# Tuning a nanobody against ribosomal protein uL18

The starting design is a 116-residue nanobody that sits against a mostly helical surface of large ribosomal subunit protein uL18 from Dictyoglomus turgidum. Every structure and binding outcome here is a computational estimate, and none has been measured.

Target sequence: MIIKRSRKELRRIRHLRIRKKITGTPERPRLAVYKSLRYIYAQIIDDTKGHTLVAASSLEKELRSQLKSTKNIEAAKLVGEVIAKRALEKGIKRVVFDRGGFLYHGKVKALADSARAAGLEF

Starting nanobody: EVQLVESGGGLVQAGGSLRLSCAASGSISSFRIMGWYRQAPGKQRVVVASIFDDGSIYYSNSVKGRFTISRDNAKNTVYLQMNSLKPEDTAVYYCWLRDRRFDDYWGQGTQVTVSS

The predicted pose of the binder on its target:
Amino acid sequence: MIIKRSRKELRRIRHLRIRKKITGTPERPRLAVYKSLRYIYAQIIDDTKGHTLVAASSLEKELRSQLKSTKNIEAAKLVGEVIAKRALEKGIKRVVFDRGGFLYHGKVKALADSARAAGLEF
Amino acid sequence: EVQLVESGGGLVQAGGSLRLSCAASGSISSFRIMGWYRQAPGKQRVVVASIFDDGSIYYSNSVKGRFTISRDNAKNTVYLQMNSLKPEDTAVYYCWLRDRRFDDYWGQGTQVTVSS
């Protein structure tokens, strides 16, 4: 019997390998990225407590109203800007980036670059 | 097409000051973000300071308290006042602008050299 794994399961396996090297702490919480079919999500997580400290998504009405598409490069750039501004408002300046099992280019890179431009260090 | 022109770079002694400016010309009326990056020899280009259209400002920790970013929206110009310069501030400084369509524009870079 041949077992086929979906794209989603393959990404999950890659993400578990990333998590072996990346843990969010209170001093440097984890900036995690997720892309669904329609939306782009970012979270800043304290893994020692299992708490999301800050979140942003192109699903949010405030962000969606600024976008023609909720899943393109522009959406990634906006989500990156917003997650960074919200983090800085809570005094979070340094993060460790978790690309979520996605390749570091395109939308994932655009999100990270925008977050850096808005003042997150990583 | 948009063009960015940086000016104000040069050679300065440690403890000195320089003021960088970057003027945008072309068919752009406003920007979401204006900012400055720098690249030291052999290192990655990193953010120095950013100013948003709502007035929010970011400074990297290495320049906070010494550098001041400002913008003049009527002239589409961003400035970086650099005080108390240190040899570690030596780099090529690039202005960076993001417009309302999320297009990014980069200057050609201006060299800043701080001698000890």

Numbering runs sequentially along each chain, not by an antibody scheme. The binder's R32 in CDR1 and R98 in CDR3 form salt bridges with target E81, while binder D54 and D104 pair with target K85 and K77, respectively. Binder S50, F52, Y58 and W96 cover the target's A117 to G119 stretch.

Each variant is built on, and compared with, the best design so far, called the baseline.

## 1. R32S

What happens to binding with R32S? It likely drops sharply. Serine is too short and uncharged to replace this CDR1 arginine's salt bridge with target E81, which may explain why no reliable pose emerges.

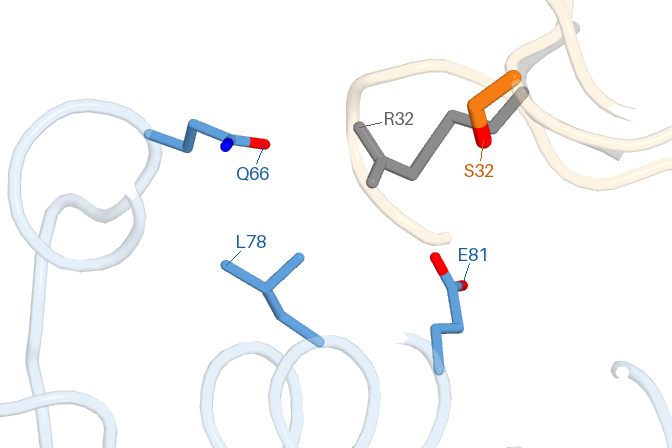
R32S near target Q66, L78 and E81, with the old side chain gray, the new one orange and target residues blue. These views use one predicted model apiece and draw its polar contacts as dashes; the text counts only contacts that most of the models share.

## 2. R101D+F102L

Is R101D+F102L likely to gain or lose affinity? Likely to lose a great deal. In CDR3, R101 grazes target E74, while F102 rests against target E74, K77 and L78. The variant's placement is uncertain. An aspartate might repel E74, but neither mutation is tested alone.

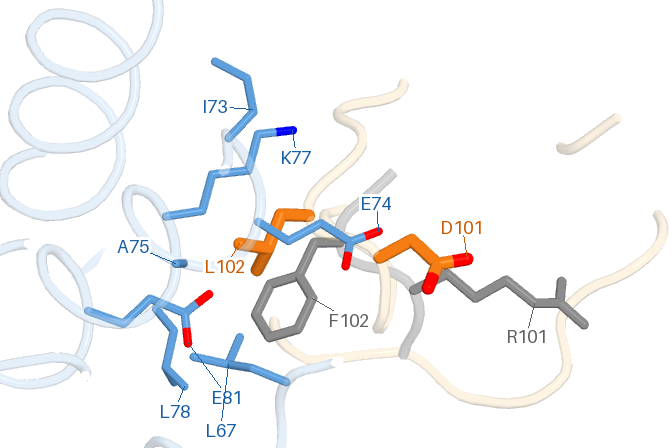
R101D+F102L laid onto the baseline pose, near target E74, K77 and L78.

## 3. D104E

Is D104E worse at binding than the baseline? Yes, it is predicted to be worse. The salt bridge from CDR3 to target K77 survives, so the contacts don't explain the loss. Perhaps the longer glutamate fits less comfortably.

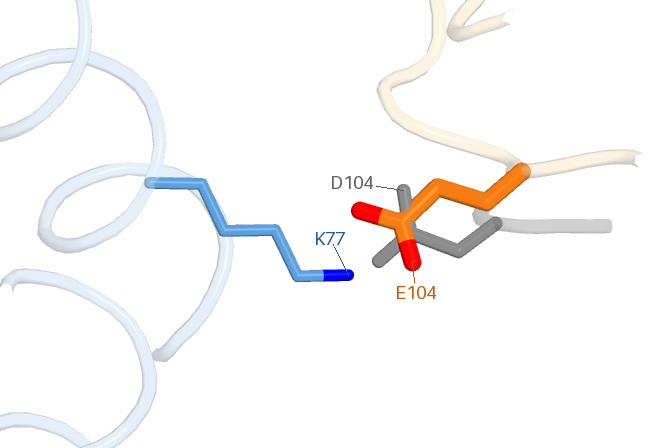
D104E beside target K77.

## 4. S50Y+D54Y

Is S50Y+D54Y harmful or helpful? Very harmful, by prediction, with no convincing pose. In CDR2, S50 hydrogen-bonds to the backbone of target A117, and D54 pairs with target K85. Tyrosines could crowd the first contact and would remove the charge behind the second.

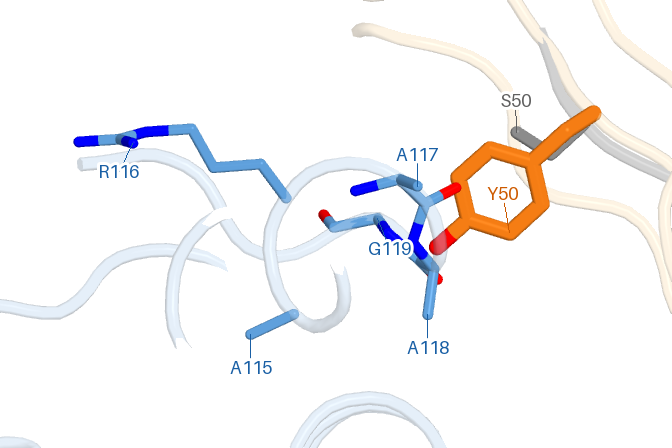
S50Y laid onto the baseline pose, near target R116, A117 and A118.

## 5. R98T

How does predicted affinity change with R98T? It falls steeply, and the pose becomes unreliable. Binder R98 bridges to target E81, hydrogen-bonds to target S114 and lies against target K77 despite their shared charge. Threonine probably lacks the reach for these contacts.

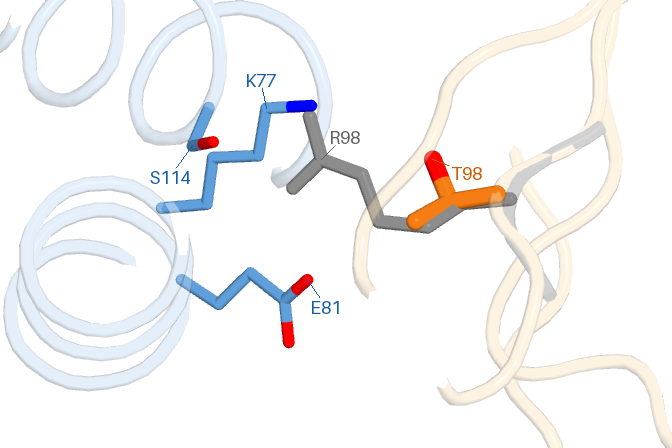
R98T on the baseline pose, with target K77, E81 and S114.

## 6. F52N+R98I

What does F52N+R98I do to binding? It likely weakens it greatly, leaving no clear docking position. Gone are both the CDR2 ring that leans on target K85 and A118 and the arginine that reaches target E81 and S114. Either loss could be responsible.

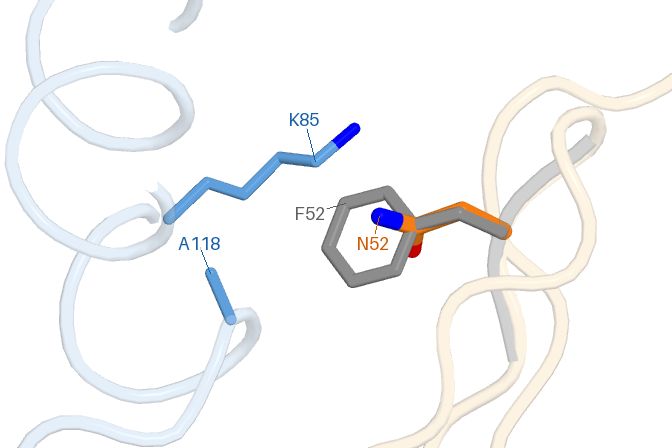
F52N on the baseline pose, with target K85 and A118.

## 7. Y58R

Should Y58R gain or lose affinity? It is expected to lose heavily. Y58 in CDR2 covers target A118 and G119, where a helix gives way to a loop. A flexible, charged arginine may suit this patch poorly, and the variant has no dependable pose.

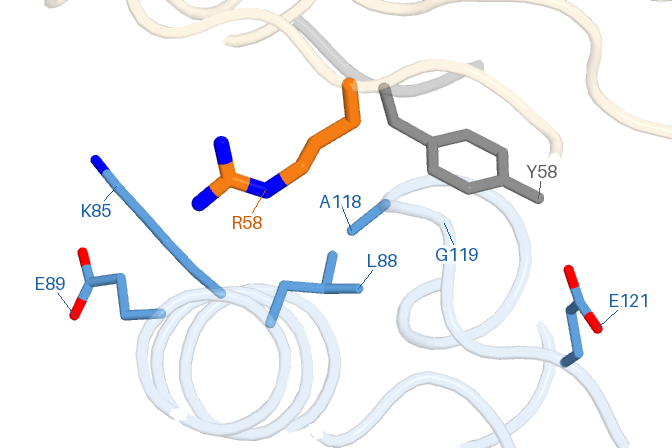
Y58R near target L88, A118 and G119.

## 8. R101L+D104V

Does R101L+D104V bind worse than the baseline? Yes, far worse in the prediction, and its placement is unresolved. Valine cannot keep binder D104's salt bridge to target K77. That seems costlier than altering R101's glancing contact with target E74, though the effects aren't separated.

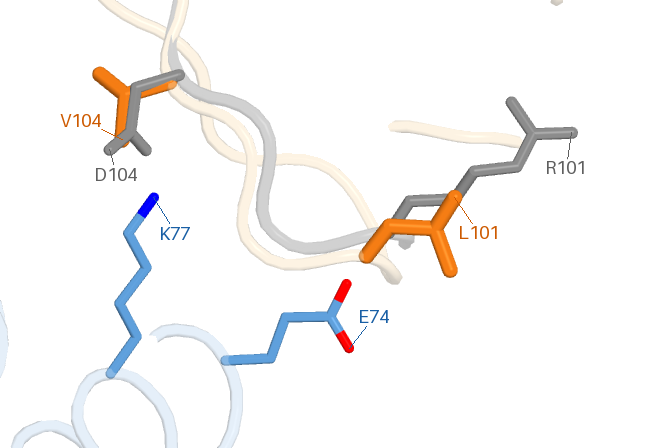
R101L+D104V on the baseline pose, with target E74 and K77.

## 9. R98G

Does R98G hurt or help? It apparently hurts badly, with no trustworthy complex predicted. Glycine removes the side chain that reaches target K77, E81 and S114, and it may also loosen CDR3.

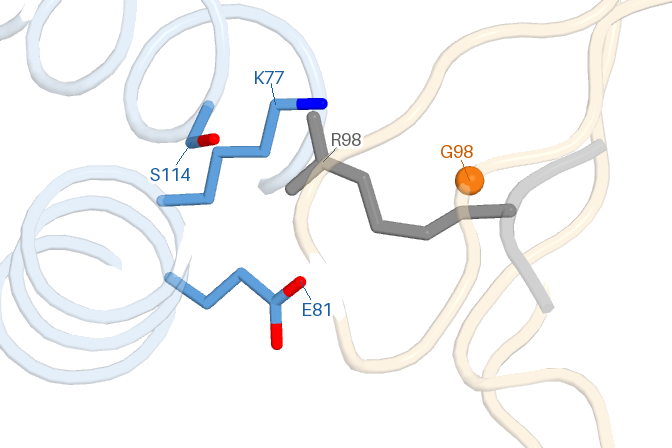
R98G on the baseline pose, with target K77, E81 and S114.

## 10. S56E

Where does predicted affinity go with S56E? Far down. S56 in CDR2 only brushes target K85, and a glutamate there might plausibly attract the lysine. Instead the variant finds no convincing pose, a result the contacts don't explain.

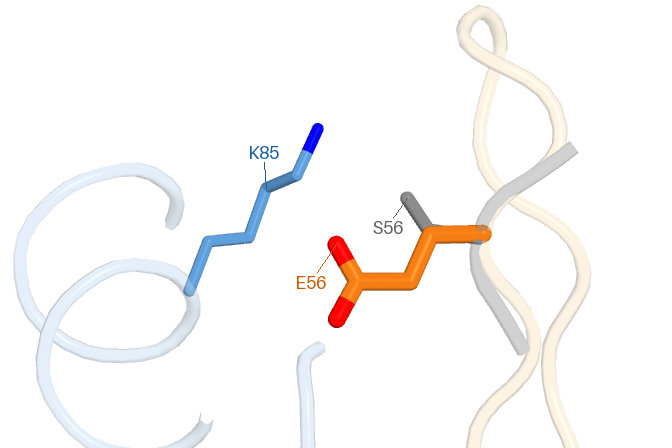
S56E on the baseline pose, beside target K85.

## 11. I33R+D104S

What happens to binding with I33R+D104S? It likely plunges, and the pose is in doubt. I33 in CDR1 nestles against target E81, where arginine offers a complementary charge but may not fit. Meanwhile, D104S removes the charge that pairs with target K77.

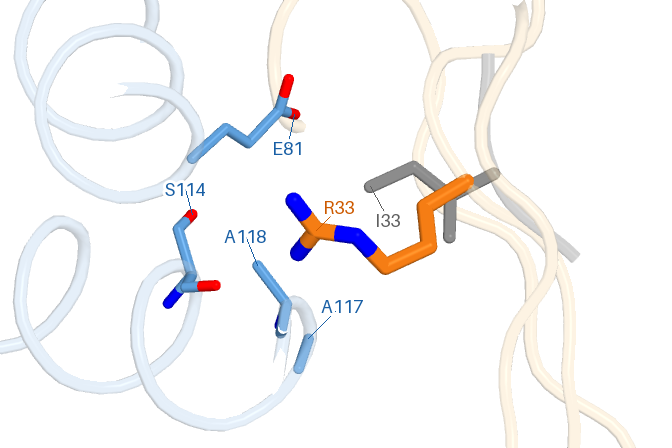
I33R on the baseline pose, with target E81, S114, A117 and A118.

## 12. R32N+D104E

Is R32N+D104E likely to gain or lose affinity? Likely to lose much of it, with no settled pose. D104E alone is less damaging, which suggests that losing binder R32's salt bridge to target E81 adds to the harm.

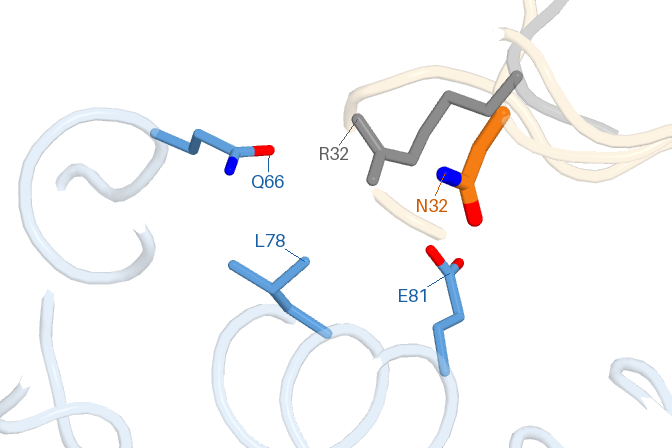
R32N on the baseline pose, with target Q66, L78 and E81.

## 13. D99N+F102L

Is D99N+F102L worse at binding than the baseline? No, it is predicted to be better, and it replaces the starting design as the baseline. Binder L102 keeps the packing against target E74 and the backbone hydrogen bond to target K77, but sheds the ring's packing on K77 and L78.

CDR3 position 99 has no lasting target contact before or after, so any benefit there is presumably indirect. Neither mutation can claim the credit, though leucine's acceptability here casts suspicion on R101D in variant 2.

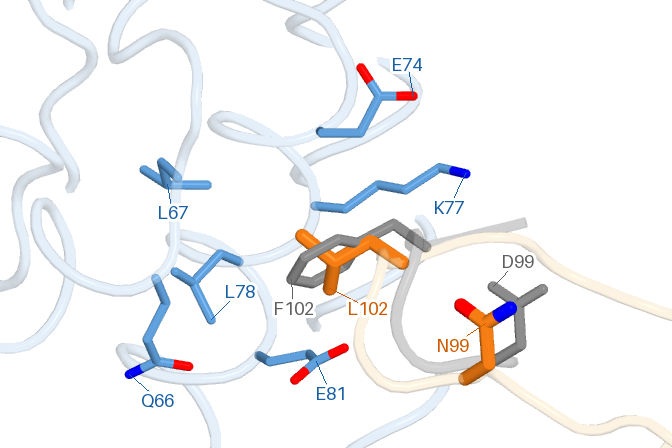
D99N+F102L with target E74, K77 and L78.

## 14. L102T

Is L102T harmful or helpful? Harmful, the prediction says. Threonine retains the contact with target E74 and the backbone bond to target K77, and it also packs against that lysine. However, binder R101 now approaches target K68. That repulsion, or the smaller nonpolar side chain, could explain the loss.

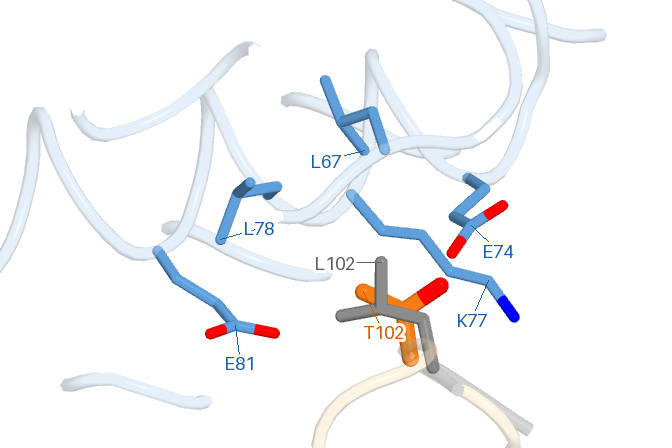
L102T with target E74, K77 and L78.

## 15. R101G+L102R

How does predicted affinity respond to R101G+L102R? It falls. Binder R102 adds a hydrogen bond to target Q66, a salt bridge to E81 and packing on K77 and L78, while position 101 still skims target E74. But binder R32 loses its own bond to Q66 and ends up near the positive target K85. The two arginines may be competing for one site, and glycine could also unsettle the loop.

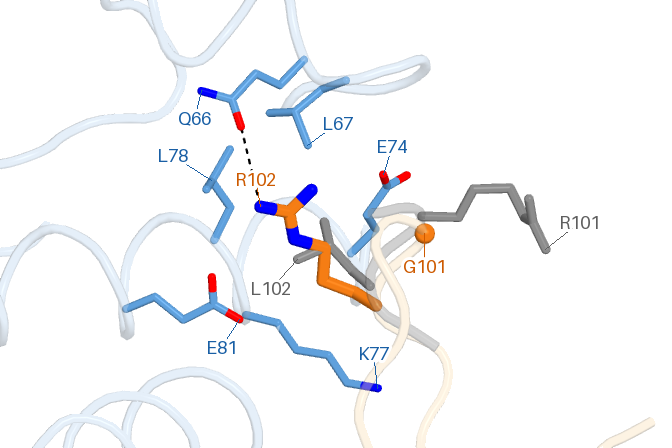
R101G+L102R with target Q66, E74, K77 and E81.

## 16. Y58F

What does Y58F do to binding? It likely strengthens it, and the mutation joins the baseline. Both rings lie against target G119, so the contacts offer no clear reason. Together with Y58R, the result suggests that this patch prefers a nonpolar partner.

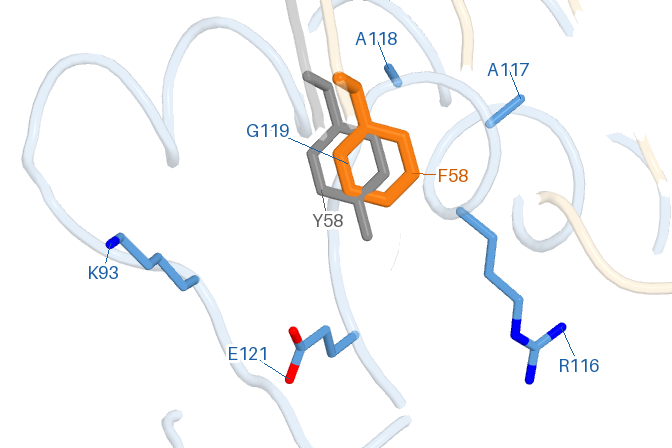
Y58F near target A118, G119 and E121.

## 17. R32H+F52H

Should R32H+F52H gain or lose affinity? A large loss is expected, with no reliable pose. Histidine is short and mostly neutral, making it an unlikely substitute for binder R32's links to target Q66 and E81. At position 52, it also puts a more polar ring where phenylalanine meets target K85 and A118.

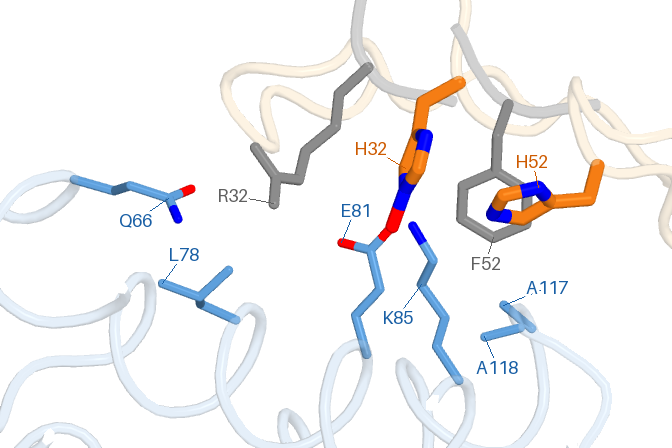
R32H+F52H with target Q66, E81, K85 and A118.

## 18. F52L+D53S

Does F52L+D53S bind worse than the baseline? No, predicted binding improves, and both mutations are kept. Binder L52 only grazes target K85 and A117, where the ring had packed on K85 and A118. Position 53 makes no steady contact either way, and binder D54 loses its salt bridge to K85.

The gains lie elsewhere. Framework V47 meets target R116, framework K64 trades a like-charged neighbor, target K93, for a salt bridge with target E121, and binder L102 presses against target K77. The pair may let the nanobody settle differently.

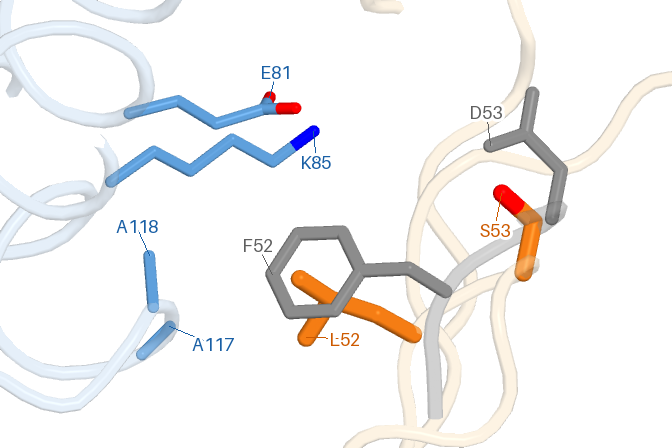
F52L+D53S with target K85, A117 and A118.

## What this target wants

The best design carries F52L+D53S+Y58F+D99N+F102L. It has a confidently modelled interface and is predicted to bind far better than the start.

Final nanobody: EVQLVESGGGLVQAGGSLRLSCAASGSISSFRIMGWYRQAPGKQRVVVASILSDGSIFYSNSVKGRFTISRDNAKNTVYLQMNSLKPEDTAVYYCWLRNRRLDDYWGQGTQVTVSS

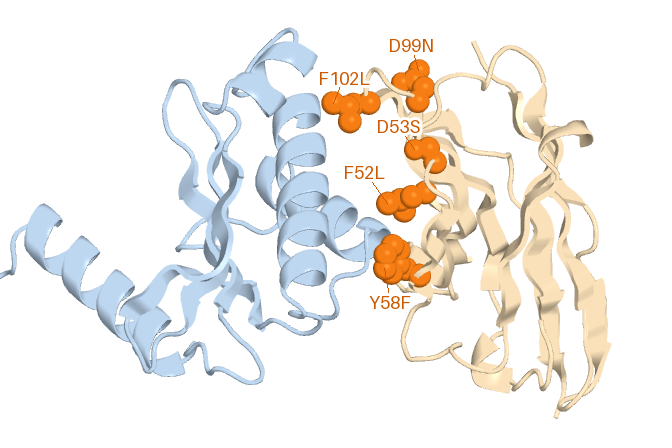
The final complex, with the target pale blue, the binder pale orange and side chains that differ from the start as orange spheres.

On the target's charged surface, the predictions favor three binder anchors: arginine at 32 for target E81 and Q66, arginine at 98 for target S114 and K77, and aspartate rather than glutamate at 104 for K77. At binder position 102, leucine suits target E74 and K77 better than threonine does.

Around target R116 to G119, they favor nonpolar packing from binder V47, W96 and F58, the last also reaching target L88, with a small S50 bonding to the target backbone. Framework N61 and K64 supply polar partners for target E121.

The predictions argue against shortening either anchoring arginine, neutralizing binder D104, or placing glutamate at 56 or arginine at 58. They also caution against chasing extra contacts, since a new salt bridge can come with the loss of an existing bond nearby.